The target is a DUF2018 domain-containing protein from Sulfurospirillum, and the sequence used here may cover just one domain of it.

Target sequence: MKDLFLNPYAIISGSMRLGDDMLHMDEDDFLVGTPQSKFFDVMFHANRTIVEDALLNCVERHVAMESILEELASKYDIDLEQEIMNFKYEKQDEMHHRKMDFFISTVGDVLTKNE

Starting minibinder, 66 residues in three helices: MSRREEELLLRFIELFLAVIEEYFEDFDEEEFEEELEEAPRGERNGFRRILEVIMRFYDRFRRRRR

Folding the sequences together gives this model.
């Protein structure tokens, strides 16, 4: 197999660039940090208007979901705020997995609109 | 594909790999690299094709995690 299969950065550079700029990058610089920091790195470098629209869509979805949940919680006499706190502290692995899914899908949506 | 588009894809790949590494699961890196190489390499469509490969692999990963 060619060396490109062992390094995604080499694959991208080899198939899309005609210059040497990527050869001077330290591979470790691309892998340092947390998924959260990497998520922000993409969002701060993407098209500003597209990122703003994505955030506003997230806000609208949050408001809609919260309104629906408040109505259901009232109907069934549930303390919604307590249930949210219980989930966050008792289901930390699931919270983490859902955050990772959110990071990936949000970046994917933003970059899809970069056309 | 522009240099800016290339940088965005590299940052997205970096995010994707960081997420995969946190789970300590068997990730088929060879298959991922093969699909990246099979993506059409024309300048006009290269950005979108590579983006689609990344999203397909994450969808597979997410489904297996459940």
């Amino acid at each position: 197999m060619k060396d490109l299969f062992l390094n995604p950065y080499a694959i991208i550079s080899g198939s899309m660039r005609l210059g040497d700029d990527m050869l001077h990058m330290d591979e470790d610089d691309f892998l340092v940090g947390t998924p959260q920091s990497k998520f922000f790195d993409v969002m701060f470098h993407a098209n500003r208007t597209i990122v703003e629209d994505a955030l506003l869509n997230c806000v609208e979805r949050h408001v809609a979901m919260e309104s629906i949940l408040e109505e259901l919680a009232s109907k069934y006499d549930i303390d919604l705020e307590q249930e949210i706190m219980n989930f966050k502290y008792e289901k930390q692995d699931e919270m983490h997995h859902r955050k990772m899914d959110f990071f990936i899908s949000t970046v994917g949506d933003v970059l899809t609109k970069n056309e | 594909m522009s240099r800016r588009e290339e940088e965005l894809l590299l940052r997205f790949i970096e995010l994707f790999l960081a997420v995969i590494e946190e789970y300590f699961e068997d990730f088929d890196e060879e298959e991922f690299e093969e699909e990246l190489e099979e993506a059409p390499r024309g300048e006009r469509n290269g950005f979108r094709r590579i983006l689609e490969v990344i999203m397909r692999f994450y969808d597979r990963f997410r489904r297996r995690r459940r």

The site is mostly helical and draws on three stretches of the target: an N-terminal segment around Pro8 and Ile12, a middle one from Pro35 to Ala46, and a C-terminal one from His96 to Asn114. Structures and binding outcomes alike come from computed models of the complex, and nothing is measured. Each step makes one or more replacements in the template, the best design so far. Residues belong to the binder unless marked as the target's.

The first step changes leucine 9 to valine, and predicted affinity is lower. Leu9, in the first helix, rests against target Met16, whereas the shorter valine only grazes target Ile12. Binder Ile50 also loses its contact with target Ile12. Valine probably lacks the reach to cover this hydrophobic patch.

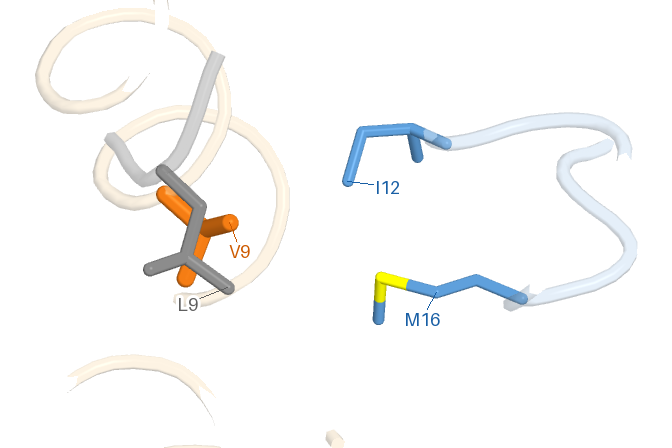
Leucine 9 to valine, with the old side chain in gray, the new one in orange, and target Ile12 and Met16 in blue. Dashes in these pictures mark polar contacts in a single prediction; the description keeps to bonds found in a majority of the models.

Glutamate 5 to aspartate, isoleucine 13 to valine, phenylalanine 16 to valine and tyrosine 58 to phenylalanine together come out far behind in the prediction. Asp5 gains a hydrogen bond to target Asn114, Val13 keeps the old contacts, and Val16 meets target Ile104. Without its hydroxyl, however, residue 58 in the third helix no longer hydrogen-bonds to the side chain and backbone of target Asp101. That loss is a plausible cause, though the step does not isolate it.

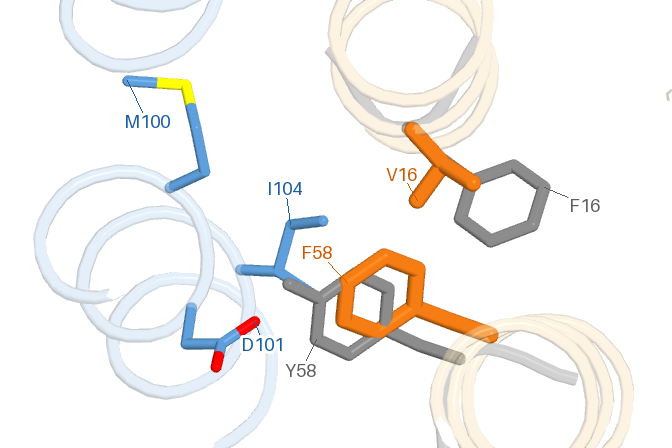
Tyrosine 58 to phenylalanine and phenylalanine 16 to valine, near target Met100, Asp101 and Ile104.

Replacing leucine 9 with methionine underperforms by a wide margin in silico. The side chain leaves target Met16 for target Ile12, and although contacts form elsewhere, the salt bridge from Arg3 to target Asp21 disappears. Like valine, methionine gives up target Met16, which suggests that leucine's fit there matters.

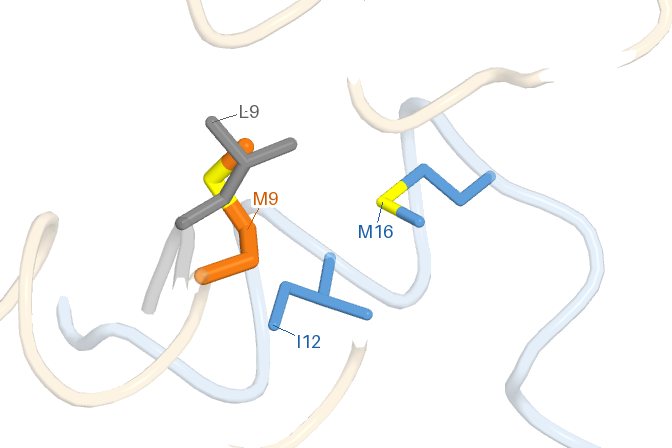
Leucine 9 to methionine, beside target Ile12 and Met16.

A step combining methionine 1 to leucine, arginine 11 to lysine, glutamate 14 to isoleucine and glutamate 37 to phenylalanine leaves predicted affinity about level, and the template stays. Position 14 loses its salt bridge to target Lys38, while Lys11 forms one with target Asp41. Leu1 only brushes target Met16, and Phe37 settles against target Gly14. Gains and losses may cancel.

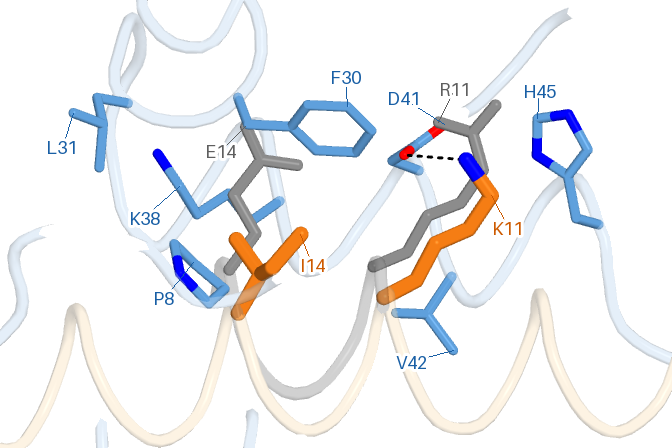
Glutamate 14 to isoleucine and arginine 11 to lysine, with target Phe30, Lys38, Asp41 and His45.

With leucine 9 to threonine, alanine 18 to phenylalanine, phenylalanine 32 to isoleucine and isoleucine 50 to valine, predicted affinity is much lower. The binder cannot be placed reliably, so its new contacts are unknown. Ala18 lies against target Pro35 in the template, where a ring may not fit, and threonine brings polarity to a hydrophobic contact. Neither can be singled out.

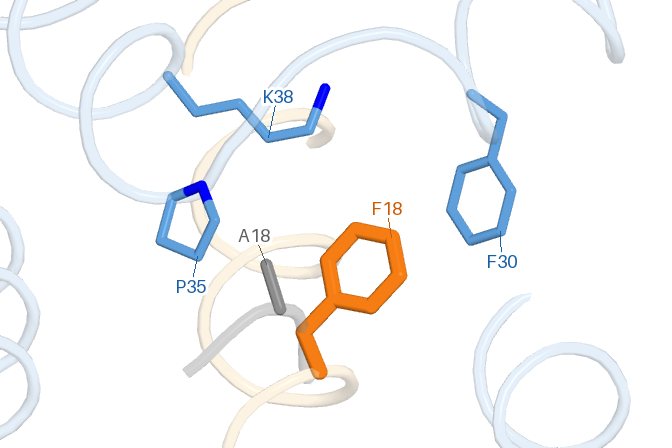
Alanine 18 to phenylalanine, near target Phe30, Pro35 and Lys38.

Changing glutamate 5 to glycine comes out behind in the prediction. Glu5 only skims target Asn114, and glycine has no stable partner, so little is lost directly. Glycine may instead loosen the first helix, whose far end loses contacts with target Pro35 and Met100.

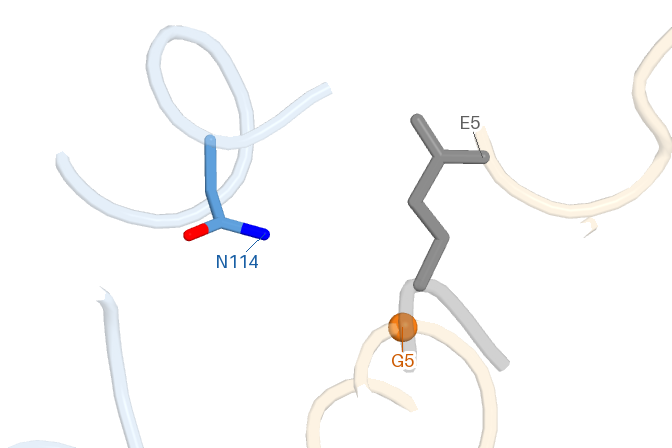
Glutamate 5 to glycine, beside target Asn114.

Phenylalanine 47 to leucine underperforms heavily in silico. The ring, on the third helix, lies against target Leu111, whereas leucine makes no lasting contact. The binder shifts, and Leu15 parts from target Phe39. The larger side chain seems to help seat the whole binder.

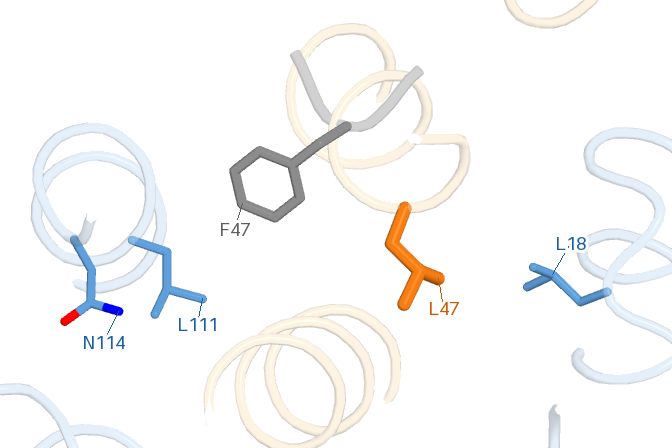
Phenylalanine 47 to leucine, with target Leu18, Leu111 and Asn114.

Arginine 3 to isoleucine, leucine 10 to glutamate, valine 19 to proline and isoleucine 50 to leucine put the design far behind in the prediction. No trustworthy arrangement of the complex emerges. In the template, Val19 nestles among target Pro35, Met100 and Ile104, and proline could distort the helix there. Adding charge at the hydrophobic contact of Leu10, or removing the Arg3 salt bridge, could also contribute.

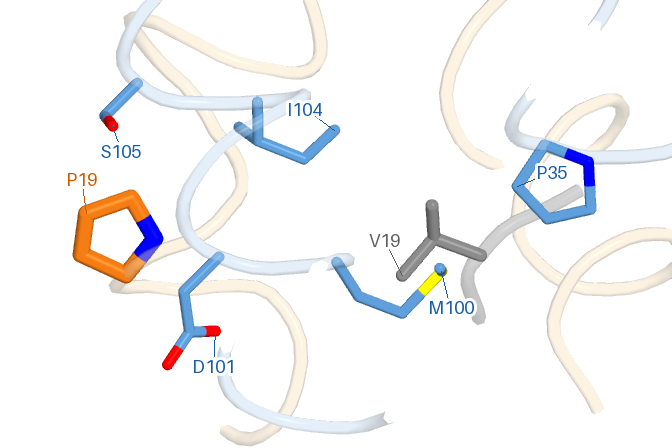
Valine 19 to proline, with the variant laid onto the earlier design's pose near target Pro35, Met100 and Ile104.

For methionine 1 to lysine, predicted affinity is much lower. Met1 leans on target Met16, while lysine finds no regular partner, and Arg11 loses touch with target His45. A charged end probably suits this spot less than a hydrophobic one, though the contacts hardly explain so large a drop.

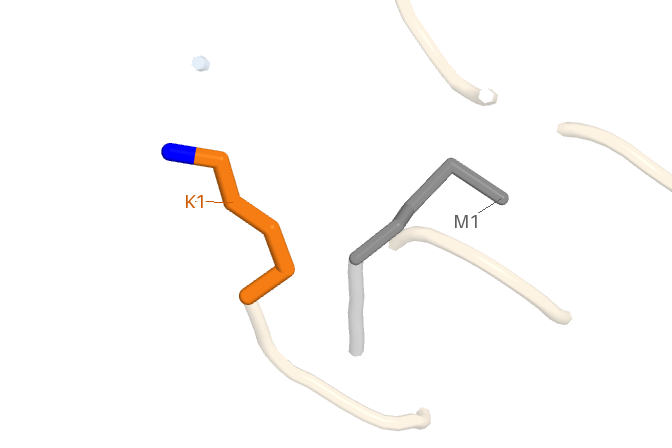
Methionine 1 to lysine, with the old binder laid onto the new pose and no target residue close enough to draw.

Tyrosine 23 to aspartate outperforms the template in silico and is carried forward. The tyrosine, at the end of the first helix, lies against target His96, His97 and Met100, while aspartate only grazes target His97. Elsewhere, Phe47 picks up target Glu115. A small acidic group may suit the neighbouring histidines, but the contacts do not clearly account for the gain.

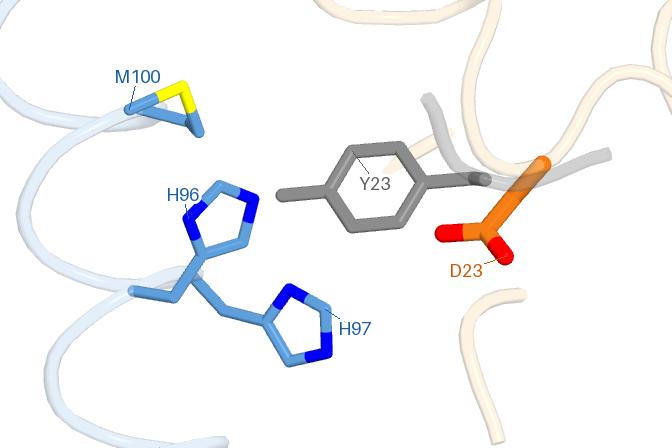
Tyrosine 23 to aspartate, beside target His96, His97 and Met100.

On this new template, leucine 10 to isoleucine, isoleucine 20 to alanine, leucine 36 to isoleucine and arginine 62 to lysine come out ahead in the prediction, and all four are kept. Ile10 adds target Pro8 to the existing contacts with target Tyr9 and Ile12. Position 20 stays off the interface, Ile36 still meets target Ile11, and Lys62 largely withdraws from target Asp101. Meanwhile Phe16 gains target Ile104. Closer hydrophobic packing along the first helix may be responsible, but no single replacement can take the credit.

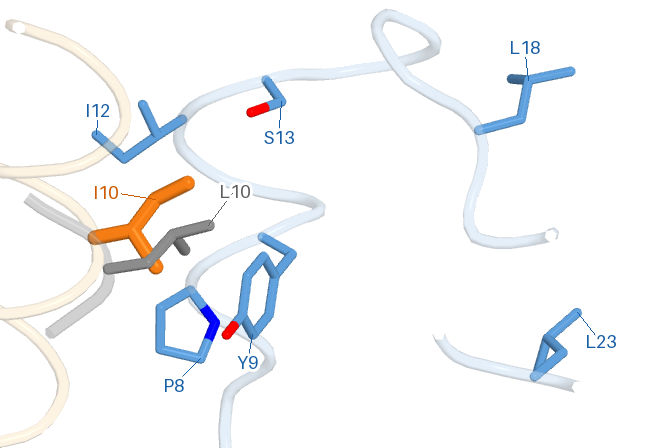
Leucine 10 to isoleucine, with target Pro8, Tyr9 and Ile12.

Arginine 4 to glycine, arginine 11 to lysine, glutamate 14 to tyrosine and arginine 66 to lysine give lower predicted affinity. Lys11 trades a hydrogen bond to target His45 for a salt bridge to target Asp41. Tyr14 reaches target Pro8 and Phe30 but forfeits the salt bridge to target Lys38, and faint contacts at positions 4 and 66 vanish. A similar exchange of salt bridges appears in the earlier neutral step, so the tyrosine's bulk or glycine in the helix may be the cost.

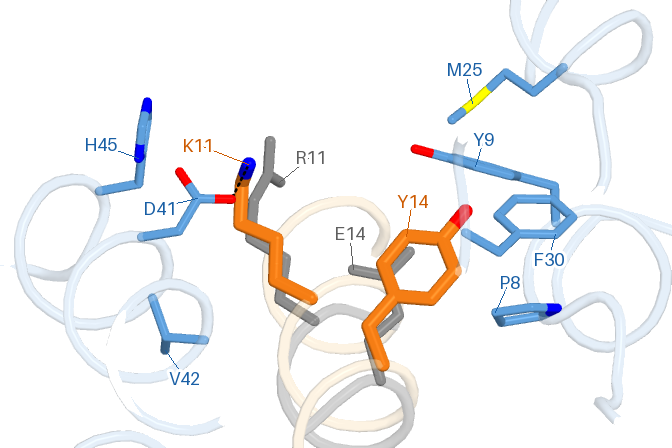
Glutamate 14 to tyrosine and arginine 11 to lysine, near target Pro8, Phe30, Asp41 and His45.

Together, phenylalanine 12 to tryptophan, valine 19 to threonine, isoleucine 50 to alanine and arginine 65 to asparagine underperform greatly in silico. The model finds no dependable binding position. In the template, Phe12 covers target Ile104, Val107, Gly108 and Leu111, and Arg65 forms a salt bridge with target Asp101. An oversized ring, a lost charge pair and a polar group at position 19 are all possible causes.

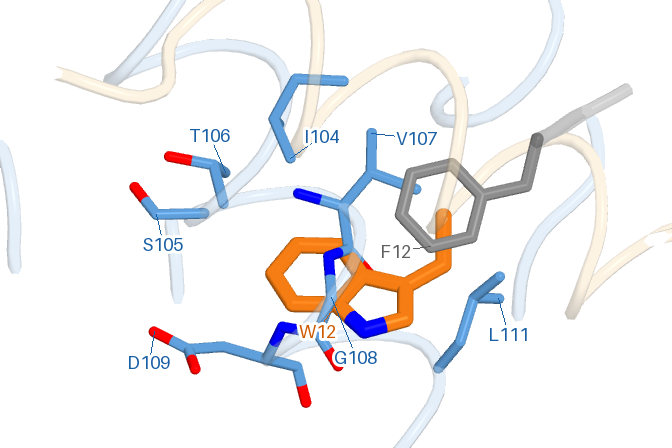
Phenylalanine 12 to tryptophan, with the variant laid onto the earlier design's pose near target Ile104, Val107, Gly108 and Leu111.

With phenylalanine 12 to leucine alone, predicted affinity is far lower. Leucine holds on to target Val107 and Leu111 but misses target Ile104 and Gly108, and Phe16 loses target Ile104 too. A glycine leaves a hollow on a helix surface, and the flat ring probably fills the one at target Gly108 better than leucine can.

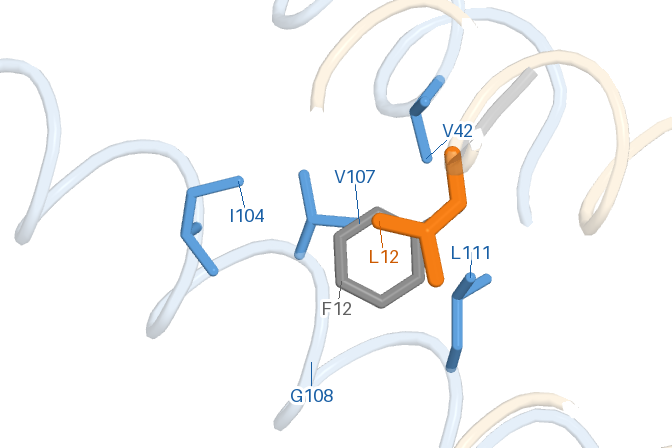
Phenylalanine 12 to leucine, with target Ile104, Val107, Gly108 and Leu111.

Glutamate 29 to proline comes out far behind in the prediction. Glu29, in the second helix, lightly touches the target loop of Leu4, Phe5 and Leu6, while proline makes no persistent contact. So faint a contact explains little, and proline's constraint on the backbone may matter more.

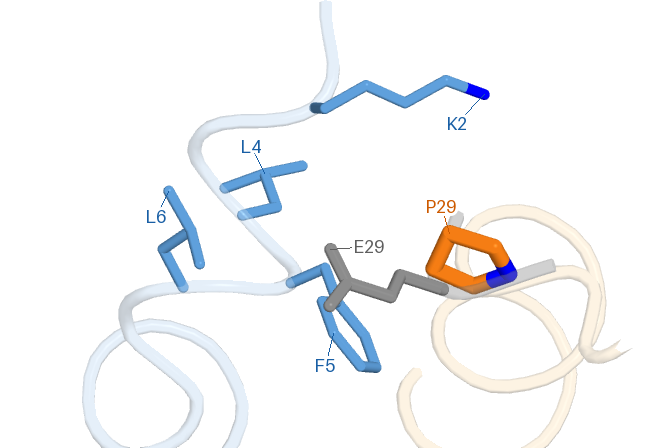
Glutamate 29 to proline, beside target Leu4, Phe5 and Leu6.

A step with phenylalanine 12 to leucine, valine 19 to alanine, glutamate 33 to leucine and isoleucine 36 to phenylalanine underperforms severely in silico. Leu12 again misses target Ile104 and Gly108, Ala19 scarcely reaches target Met100 and Ile104, and positions 33 and 36 let go of target Ile11. The binder also shifts. Leu12 is very costly on its own, so the share of the others is unclear.

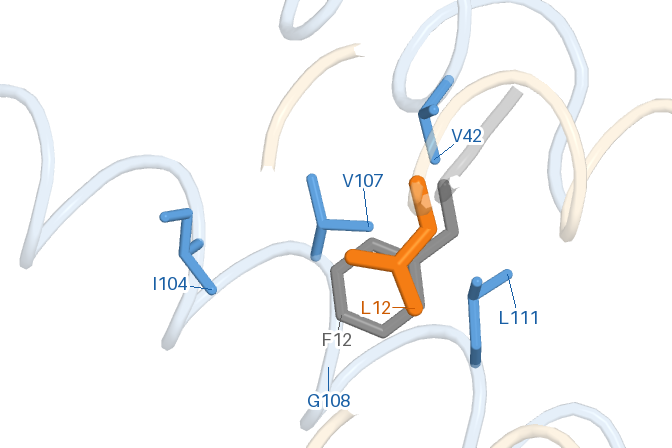
Phenylalanine 12 to leucine in the combined variant, near target Val42, Ile104, Val107, Gly108 and Leu111.

Replacing glutamate 22 with glutamine roughly ties in the prediction and is not kept. Both side chains rest on target Pro35, which suggests that this contact depends more on shape than on charge.

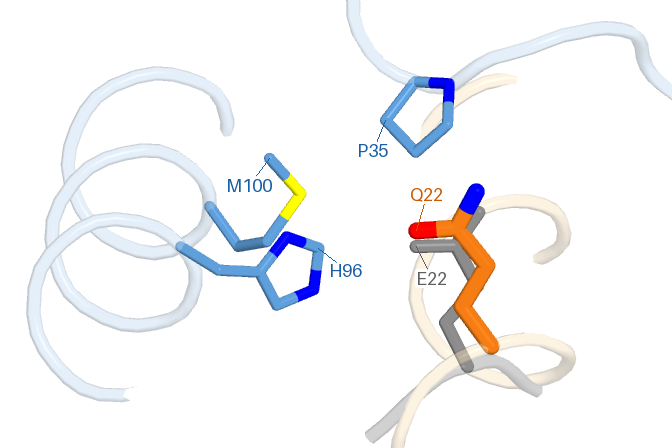
Glutamate 22 to glutamine, with target Pro35, His96 and Met100.

After leucine 15 to tryptophan, predicted affinity is much lower. Leu15 sits in a pocket between two target helices, lined by Pro35, Lys38 and Phe39 on one side and Phe103, Ile104 and Val107 on the other. With tryptophan the binder has no credible placement, probably because the double ring is too large for the pocket.

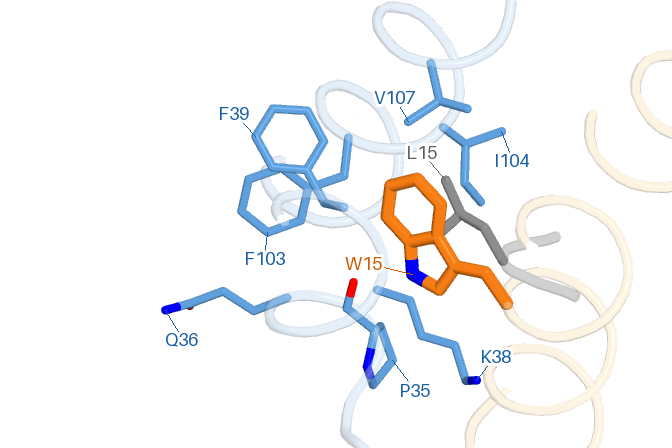
Leucine 15 to tryptophan, among target Pro35, Lys38, Phe39, Phe103, Ile104 and Val107.

Glutamate 29 to lysine comes out behind in the prediction. Of the target loop, lysine brushes only Leu6, and binder Phe47 slips off target Asn114, as it does with proline. Both variants point to a preference for glutamate, perhaps because it stabilizes the binder's own helix, but the contacts leave the reason open.

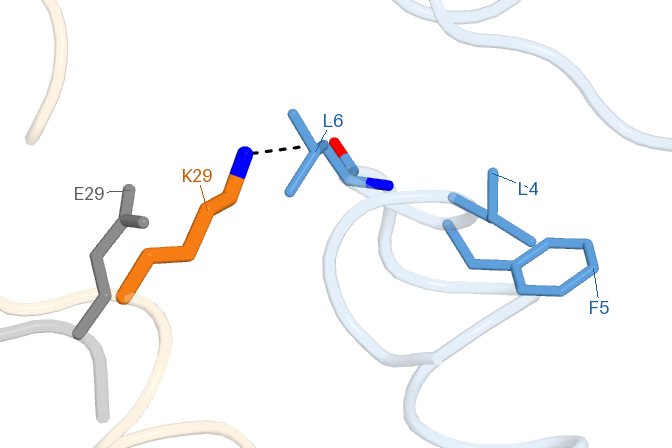
Glutamate 29 to lysine, beside target Leu4, Phe5 and Leu6.

The best design overall carries tyrosine 23 to aspartate, leucine 10 to isoleucine, isoleucine 20 to alanine, leucine 36 to isoleucine and arginine 62 to lysine. It comes out far ahead of the start in the prediction. Its interface is modelled with confidence and includes a hydrogen bond from Asp23 to target His96.

Final sequence: MSRREEELLIRFIELFLAVAEEDFEDFDEEEFEEEIEEAPRGERNGFRRILEVIMRFYDRFKRRRR

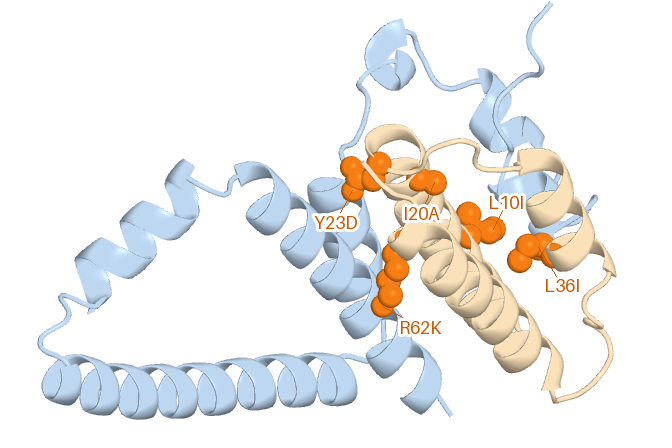
The whole final complex, with the target in pale blue, the binder in pale orange, and side chains that differ from the start as orange spheres.

The predictions favor a binder whose first helix lays closely sized hydrophobic side chains against the target helices. Phe12 covers target Gly108, where leucine appears too small, and Leu15 occupies the central pocket, where tryptophan appears too large. Phe47 supports them from the third helix with a ring against target Leu111. Val19 extends this surface, and Ile10 and Ile13 cover target Pro8 and Ile12, though these three are changed only in combinations. In the starting design, leucine at position 9 and an uncharged, hydrophobic residue at position 1 are also preferred.

Around that core, the favored design keeps Tyr58 and Arg65 as polar partners for target Asp101, a small acidic residue at position 23 near target His96 and His97, and glutamate at position 29. Position 22 accepts glutamine as well as glutamate. The predictions argue against resizing the core side chains, and every variant that adds polarity to that core, or glycine or proline to a helix, falls behind.